# Substitutions in a minibinder against DNA polymerase III subunit chi

The target was subunit chi of DNA polymerase III from Gammaproteobacteria, an accessory protein of the bacterial replication machinery. The site comprised a short stretch of helix and the loops following it, and the binder was a 66-residue miniprotein with two helices. All structures and effects on binding described here were computed, not measured.

Target sequence: MTHVNFYKLSGDFDAALVLACRLTEKAFQQGLQVLLYTPDEATSRQLDELLWSFKPSAFLPHAVEATPASDIAISHGDDPGEHHGILINLADEAPGWFSRFEKTIEIVYDEQQVIDSKRERFRFYKSRGYPLQYHDLSKPE

Starting binder sequence: NLRKIIIKIKLKQFYLFKKDSLNKLKKLKEQLAKDPNDKKVKKEIEKTEFALSQIRERIAKLKAQQ

Structure prediction before any mutation:
């Protein structure tokens, strides 16, 4: 059963992509696999570029598809491959196979439609008995 | 111009990544020679070779933009 973590931030979708890169770096440094799920090829290309550039000292080798040769993968398709570690959902809806991952991450960026949609996703996860955590990053640490 | 400067900076970054990955691969191959059945080392070699293929692709793309 996946553990669901919600992250709230005060920025836009571009800020959500940067957060996804930072979460990926943290997980990778811990030896964990990460699949970043995107809504389309254009977003996958944007994230591909961002993973190489978001932090000059970060070295985060990744594939633009799920492959066993890479601990980090970006996908906008229906096939998670052999990834089952951390799923970061950057699409409007989590993929149907989200529950096979050890952890599912949802990001709530500061747009009313996203806030409303993720509130419904939170209720869904809660009603199905998934373990839930909520992290408010809209406040400096 | 600014575009050429940015491309040069990115190339330098990827050449440093390449150097570090090649050094890591050399050390891993030396470790494998000492224990040829070490599955962890074999997996790390596979990941490092994939990372190198990614770095080479990025370098080629950046050179084509110059």
């Amino acid at each position: 059963m996946t553990h669901v973590n919600f992250y709230k931030l005060s920025g836009d979708f571009d800020a959500a992509l940067v957060l996804a890169c930072r979460l990926t770096e943290k997980a990778f440094q811990q030896g964990l696999q990460v699949l970043l799920y995107t809504p389309d090829e254009a977003t996958s290309r944007q994230l591909d570029e961002l993973l190489w550039s978001f932090k000059p000292s970060a070295f985060l080798p990744h594939a633009v598809e799920a492959t066993p040769a890479s601990d980090i993968a970006i996908s906008h398709g229906d096939d998670p491959g052999e990834h089952h570690g951390i799923l970061i959902n950057l699409a409007d809806e989590a993929p149907g196979w989200f529950s096979r991952f050890e952890k599912t991450i949802e990001i709530v960026y500061d747009e009313q439609q996203v806030i409303d949609s993720k509130r419904e996703r939170f209720r869904f996860y809660k009603s199905r008995g998934y373990p839930l955590q909520y992290h408010d990053l809209s406040k400096p640490e | 111009n600014l575009r050429k400067i940015i491309i040069k900076i990115k190339l330098k970054q990827f050449y440093l990544f390449k150097k570090d990955s090649l050094n890591k691969l050399k050390k891993l191959k030396e470790q494998l020679a000492k224990d040829p059945n070490d599955k962890k080392v074999k997996k790390e070699i596979e990941k490092t070779e994939f990372a190198l293929s990614q770095i080479r692709e990025r370098i080629a793309k950046l050179k084509a933009q110059q």

In the starting model, the binder's first helix placed Phe14 on target Trp52 and Phe17 on target Phe59, while Gln13 hydrogen-bonded to the backbone of target Pro56. From the second helix, Phe50 lay across target Ala63, Ala69 and Ser70, and Ala51, Gln54 and Ile55 met target Pro61, Trp52 and Phe59, respectively. Binder Lys43 reached the backbone of target Pro68, and Lys47 and Arg58 formed salt bridges with target Asp71 and Glu49. Each design was made from the running best and compared with it.

## F14L + I55K

Variant F14L + I55K was predicted to lower affinity. Binder Phe14 and Ile55 had rested on target Trp52 and Phe59, and the variant could not be placed reliably. A charged lysine is a poor partner for a hydrophobic patch, which may have been the trouble, but the substitutions were not tested separately. The starting design stayed the running best.

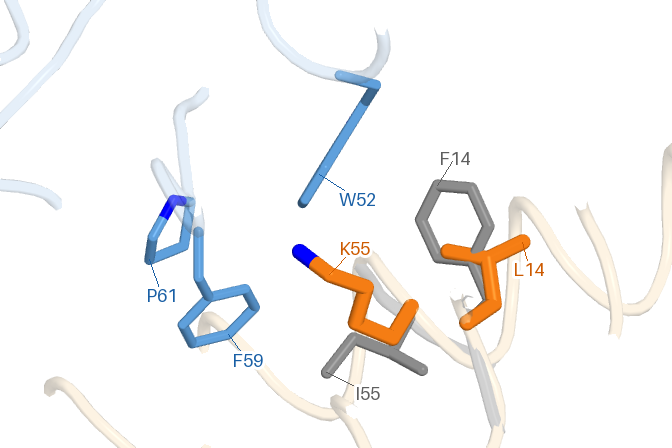
F14L + I55K laid onto the earlier design's pose near target Trp52, Phe59 and Pro61, with old side chains gray, new ones orange and target residues blue. Only one of the repeated predictions is pictured each time, with dashes for its possible hydrogen bonds; the text goes by what most predictions agree on, which may be fewer bonds.

## E46L

Predicted binding under E46L improved. The glutamate, on the second helix, had only grazed target Ala69, whereas leucine packed against it, probably because an alanine methyl suits a hydrocarbon neighbor better than a carboxylate. Binder Lys43 lost its hydrogen bond, but Phe17 gained contact with target Ser57, and Gln54 bonded to the backbone of target His62. This design became the running best.

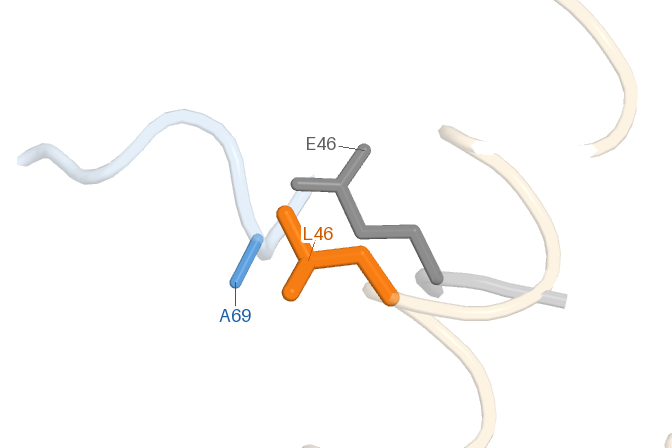
E46L beside target Ala69.

## F17N + L46F

F17N + L46F appeared to compromise binding in the model. Binder Phe17 had covered target Ser57, Ala58 and Phe59, and Leu46 had covered target Ala69; the variant had no dependable pose. Replacing a broad ring with a small amide plausibly cost packing, though the bulkier residue at 46 may have contributed. Neither substitution was kept.

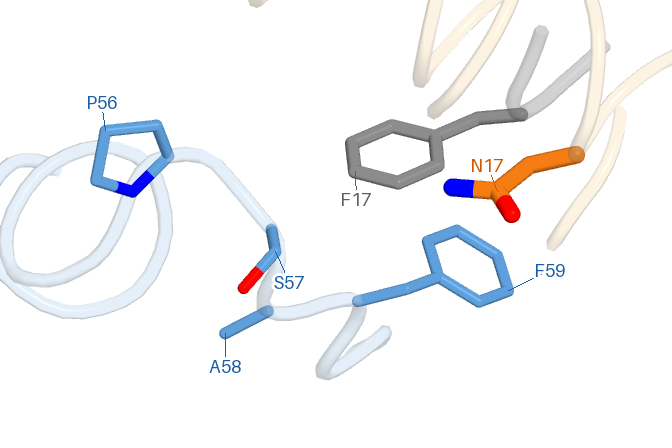
F17N with target Pro56, Ser57, Ala58 and Phe59.

## I6K + L11I

The I6K + L11I design was predicted to enhance affinity. Neither position, both on the first helix, touched the target consistently before or after, so the contacts did not explain the gain. Both substitutions were carried into the new running best.

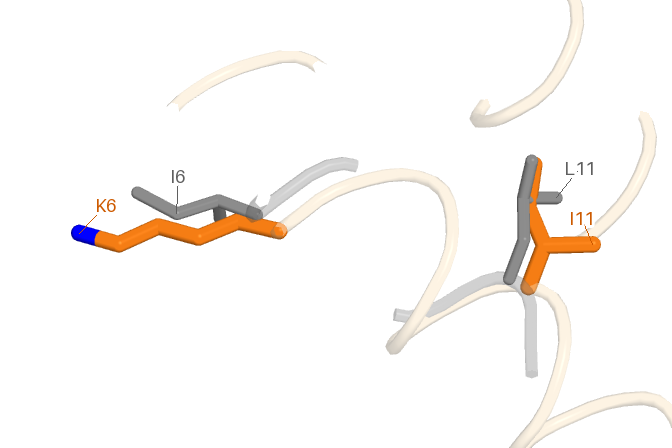
I6K + L11I, with no target residue close enough to draw.

## L46D + I55M

With L46D + I55M, computed binding was severely impaired. Aspartate gave up the leucine's contact with target Ala69, while methionine still reached target Phe59. Binder Phe14 and Phe50 picked up target Phe59 and His62, respectively. Given the earlier gain from removing an acid at 46, the aspartate was the likelier culprit, although it was not isolated. The pair was dropped.

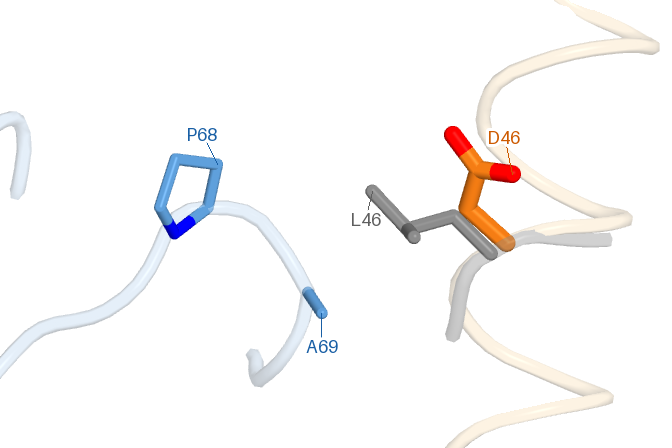
L46D near target Pro68 and Ala69.

## K10Q + Q13F

K10Q + Q13F appeared to boost modelled binding. On the first helix, Gln13 had by now been only brushing target Pro56, whereas phenylalanine packed against both Pro56 and Ser57. Binder Gln10 just reached target Ser53, where lysine had made no lasting contact, and binder Ile9 also settled onto the proline. Aromatic rings stack well on proline, a plausible source of the gain, but the credit belonged to the pair, which entered the running best.

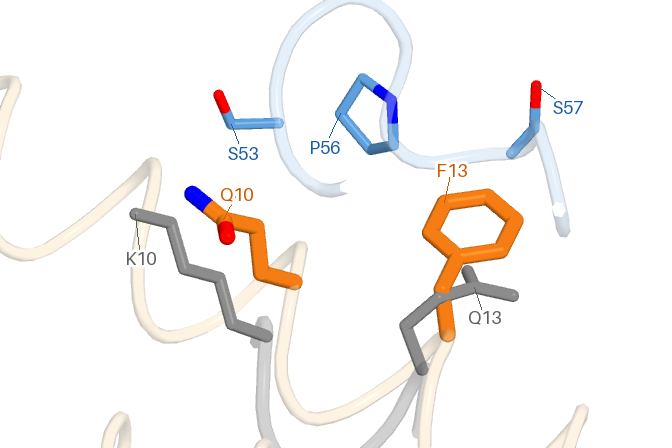
K10Q + Q13F with target Ser53, Pro56 and Ser57.

## F17I + R58E

Variant F17I + R58E was predicted to lower affinity sharply, and no reliable complex emerged. It removed the ring covering target Ser57 to Phe59, along with the arginine that paired with target Glu49 and leaned on Trp52. A glutamate there would be expected to repel Glu49, though either substitution could have done the damage. Both were discarded.

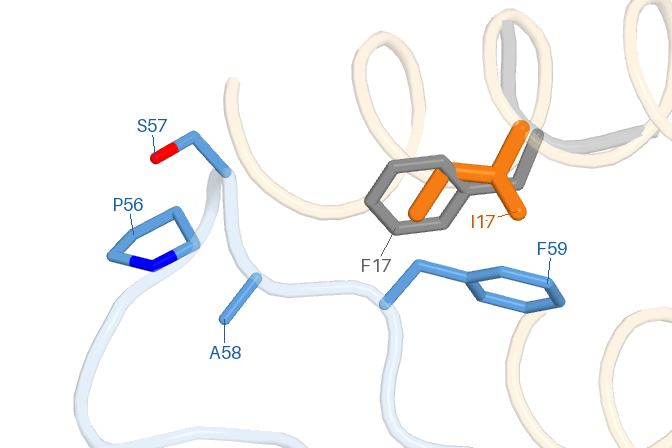
F17I laid onto the earlier design's pose, with target Pro56, Ser57, Ala58 and Phe59.

## Q54K

Predicted binding under Q54K was essentially preserved. Lysine kept the glutamine's contact with target Trp52 but lost the packing on Pro61 and the hydrogen bond to the His62 backbone, while binder Phe50 gained contact with that histidine. The lost interactions seemed to matter little, or were offset. The running best did not change.

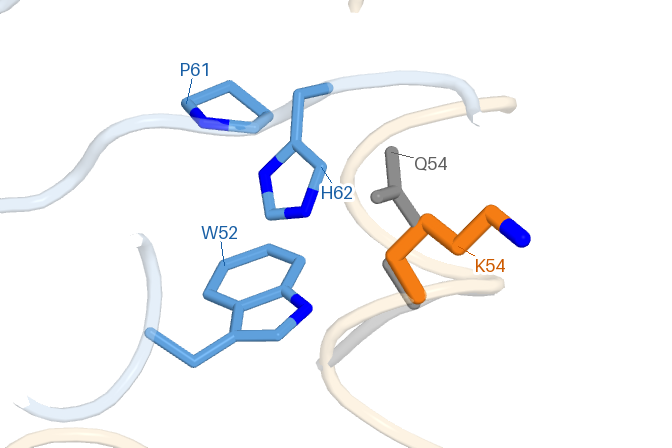
Q54K with target Trp52, Pro61 and His62.

## K61R

K61R appeared neutral in the prediction. Near the end of the second helix, arginine formed a salt bridge with target Glu49, where lysine had held no steady contact. That glutamate already had binder Arg58 as a partner, so another ion pair may have added little. Lysine was retained.

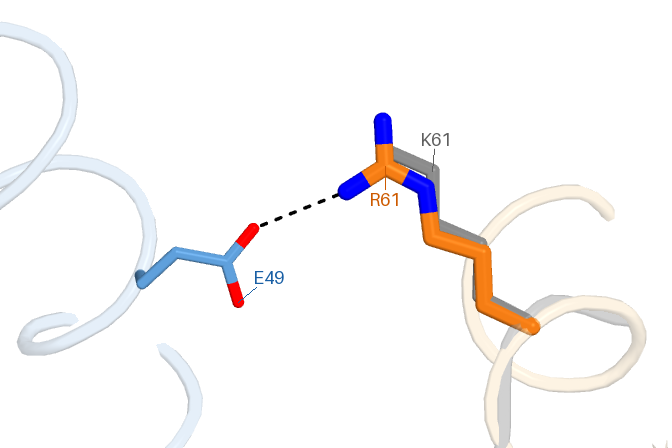
K61R beside target Glu49.

## N23A

The N23A design was predicted to leave affinity about where it was. Neither side chain at this first-helix position engaged the target, and alanine's greater helix propensity brought no evident benefit. It was not carried forward.

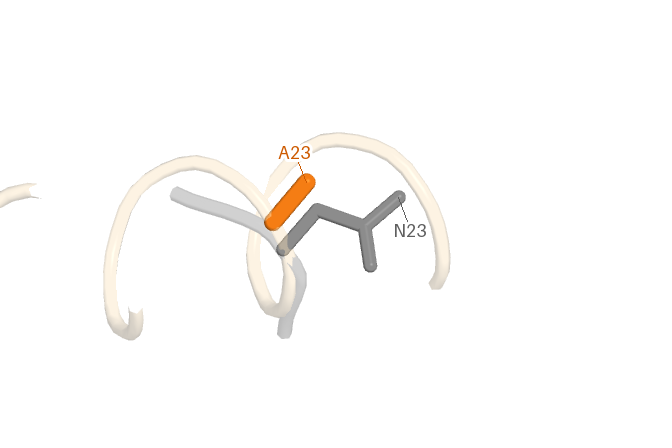
N23A, with no target residue within drawing range.

## F13M + F17Y

Under F13M + F17Y, computed binding was greatly impaired. Methionine kept target Ser57 but lost Pro56. Tyrosine still lay on target Phe59, but exchanged packing on Ser57 and Ala58 for hydrogen bonds to the backbone of Pro56 and Ser57. Binder Ile9 and Gln54 slipped off target Pro56 and Pro61, while Phe50 gained target His62. Accommodating the hydroxyl may have displaced the helix; in any case the new bonds did not rescue the pair, which was set aside.

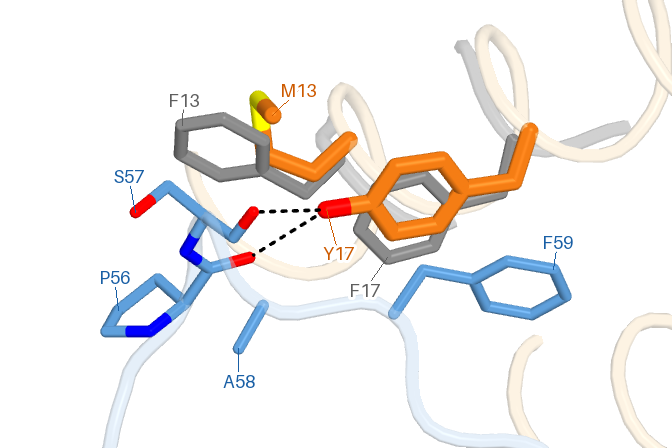
F13M + F17Y with target Pro56, Ser57, Ala58 and Phe59.

## F13M + F14M

F13M + F14M appeared to make little difference to modelled binding. The methionines reproduced the rings' contacts, Met13 with target Pro56 and Ser57, and Met14 with target Trp52. Binder Ile9 left the proline, and Gln54 let go of target Pro61 and His62. Since methionine at 13 was tolerated here, tyrosine became the main suspect in the preceding design. The running best stood.

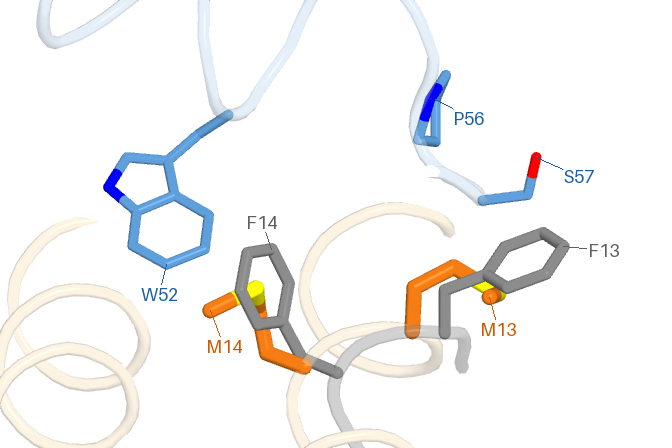
F13M + F14M with target Trp52, Pro56 and Ser57.

## F13R

Variant F13R was predicted to lower affinity markedly. Arginine still touched target Pro56 and Ser57, but binder Ile9 lost the proline and Phe17 lost the serine. This uncharged stretch of loop offered no counter-ion, so holding a guanidinium against it was probably costly. Phenylalanine stayed.

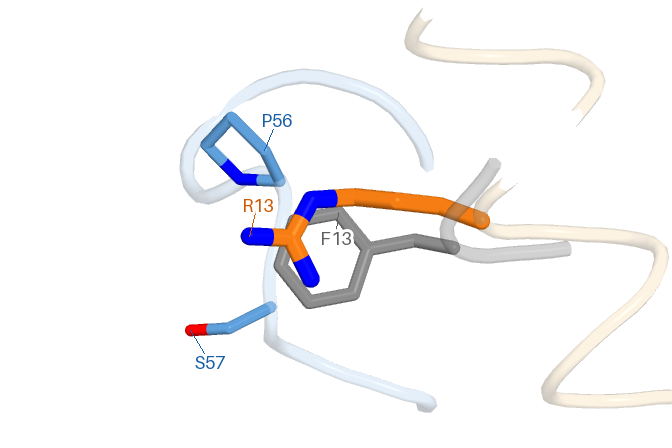
F13R beside target Pro56 and Ser57.

## F14V

Binding under F14V was predicted to improve. Valine made no sustained contact where phenylalanine had met target Trp52, and binder Gln54 also withdrew from target Trp52, Pro61 and His62. Meanwhile, binder Gln10 gained packing on target Pro56. The smaller side chain may have let the first helix seat better, though the contacts alone did not account for the gain. This became the running best.

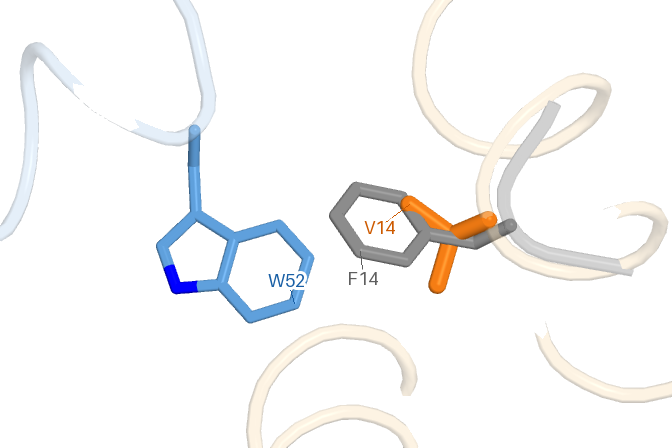
F14V near target Trp52.

## Q10S + F13N

Q10S + F13N appeared to weaken computed binding. Serine no longer reached target Ser53 and Pro56, on which glutamine had packed. Asparagine touched Pro56 and hydrogen-bonded to its backbone but gave up Ser57, and binder Ile9 lost the proline too. Short polar side chains apparently covered this loop less well, and neither was kept.

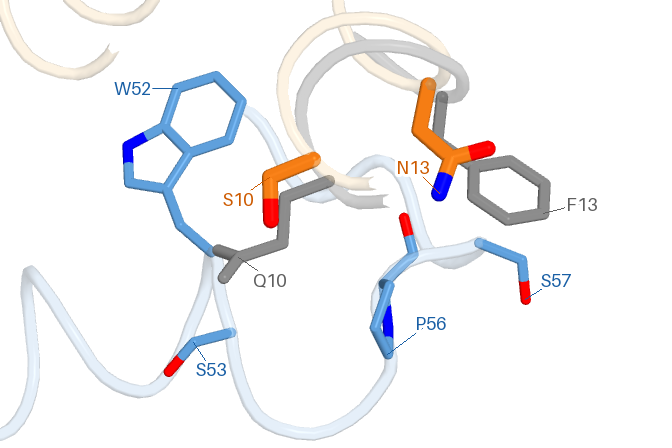
Q10S + F13N with target Trp52, Ser53, Pro56 and Ser57.

## F17W

The F17W design was predicted to lose a great deal of affinity. Binder Phe17 by now lay against target Trp52, Ser57, Ala58 and Phe59; tryptophan kept them all and added Pro56. Binder Gln54 regained target Trp52, while Ile9 lost target Pro56. Wider contact did not mean a better fit, perhaps because the indole was too large for the space. The substitution was rejected.

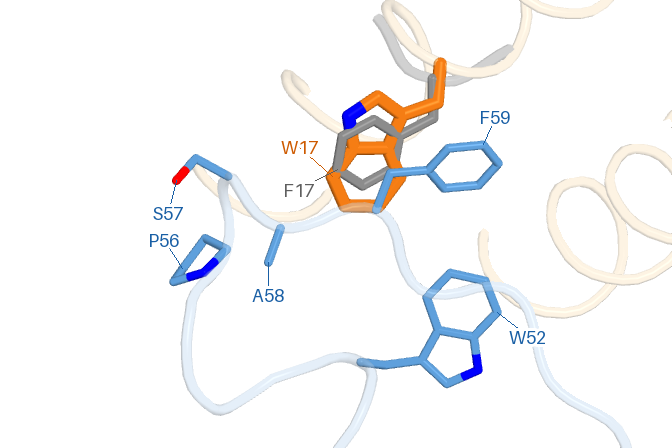
F17W with target Trp52, Pro56, Ser57, Ala58 and Phe59.

## F13I + F17L

With F13I + F17L, predicted binding was badly impaired, and the variant had no trustworthy pose. Both rings covering the target loop from Pro56 to Phe59 had given way to branched aliphatic side chains. Hydrophobicity alone seemed insufficient, though the blame could not be divided. The running best was unchanged.

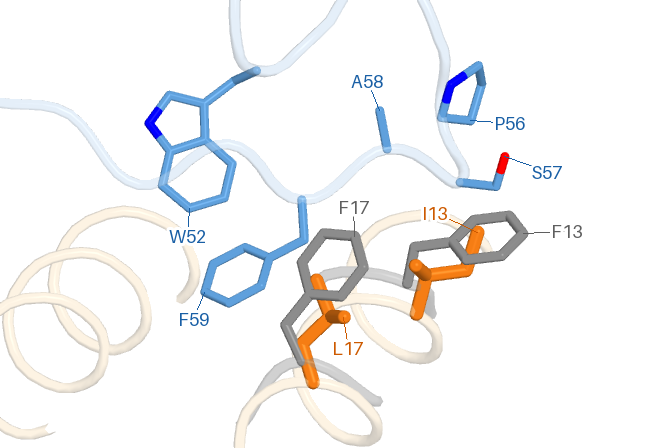
F13I + F17L with target Trp52, Pro56, Ser57, Ala58 and Phe59.

## What this target wants from a binder

The best design overall carried I6K + K10Q + L11I + Q13F + F14V + E46L. It had a confidently modelled interface and was predicted to bind far better than the start.

Final binder sequence: NLRKIKIKIQIKFVYLFKKDSLNKLKKLKEQLAKDPNDKKVKKEILKTEFALSQIRERIAKLKAQQ

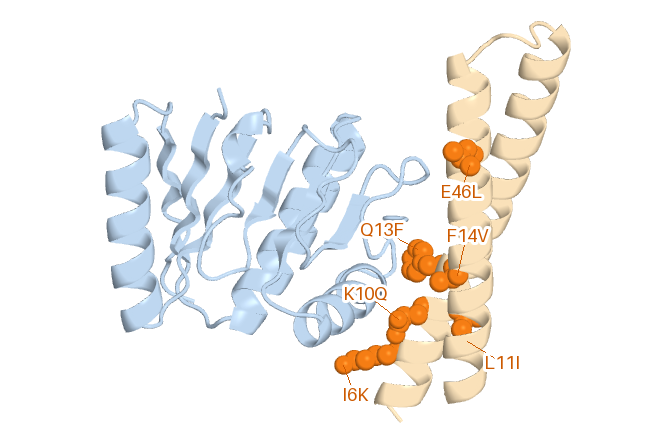
The final complex, with the target pale blue, the binder pale orange and side chains differing from the start as orange spheres.

On the first helix, the predictions favored phenylalanine at 17, against target Trp52 and Ser57 to Phe59; every design replacing it fared worse, although only tryptophan was tested alone. Position 13 suited a sizeable nonpolar side chain over target Pro56 and Ser57, with phenylalanine retained and methionine tolerated in one pairing. Binder Ile9 and Gln10 completed the cover on that proline, and valine was preferred to phenylalanine at 14.

On the second helix, the predictions favored leucine over an acid at 46, facing target Ala69. Binder Phe50, Ala51 and Ile55 supplied further nonpolar packing, while Lys47 paired with target Asp71, and Arg58 and, in the final model, Lys61 paired with target Glu49. Of these, Lys47, Phe50 and Ala51 were never varied.

The predictions argued against arginine at 13 and extra bulk at 17 and, less directly, against charge at 55 or an acid at 58. They favored well-fitted nonpolar packing on the target's loops over added hydrogen bonds or salt bridges.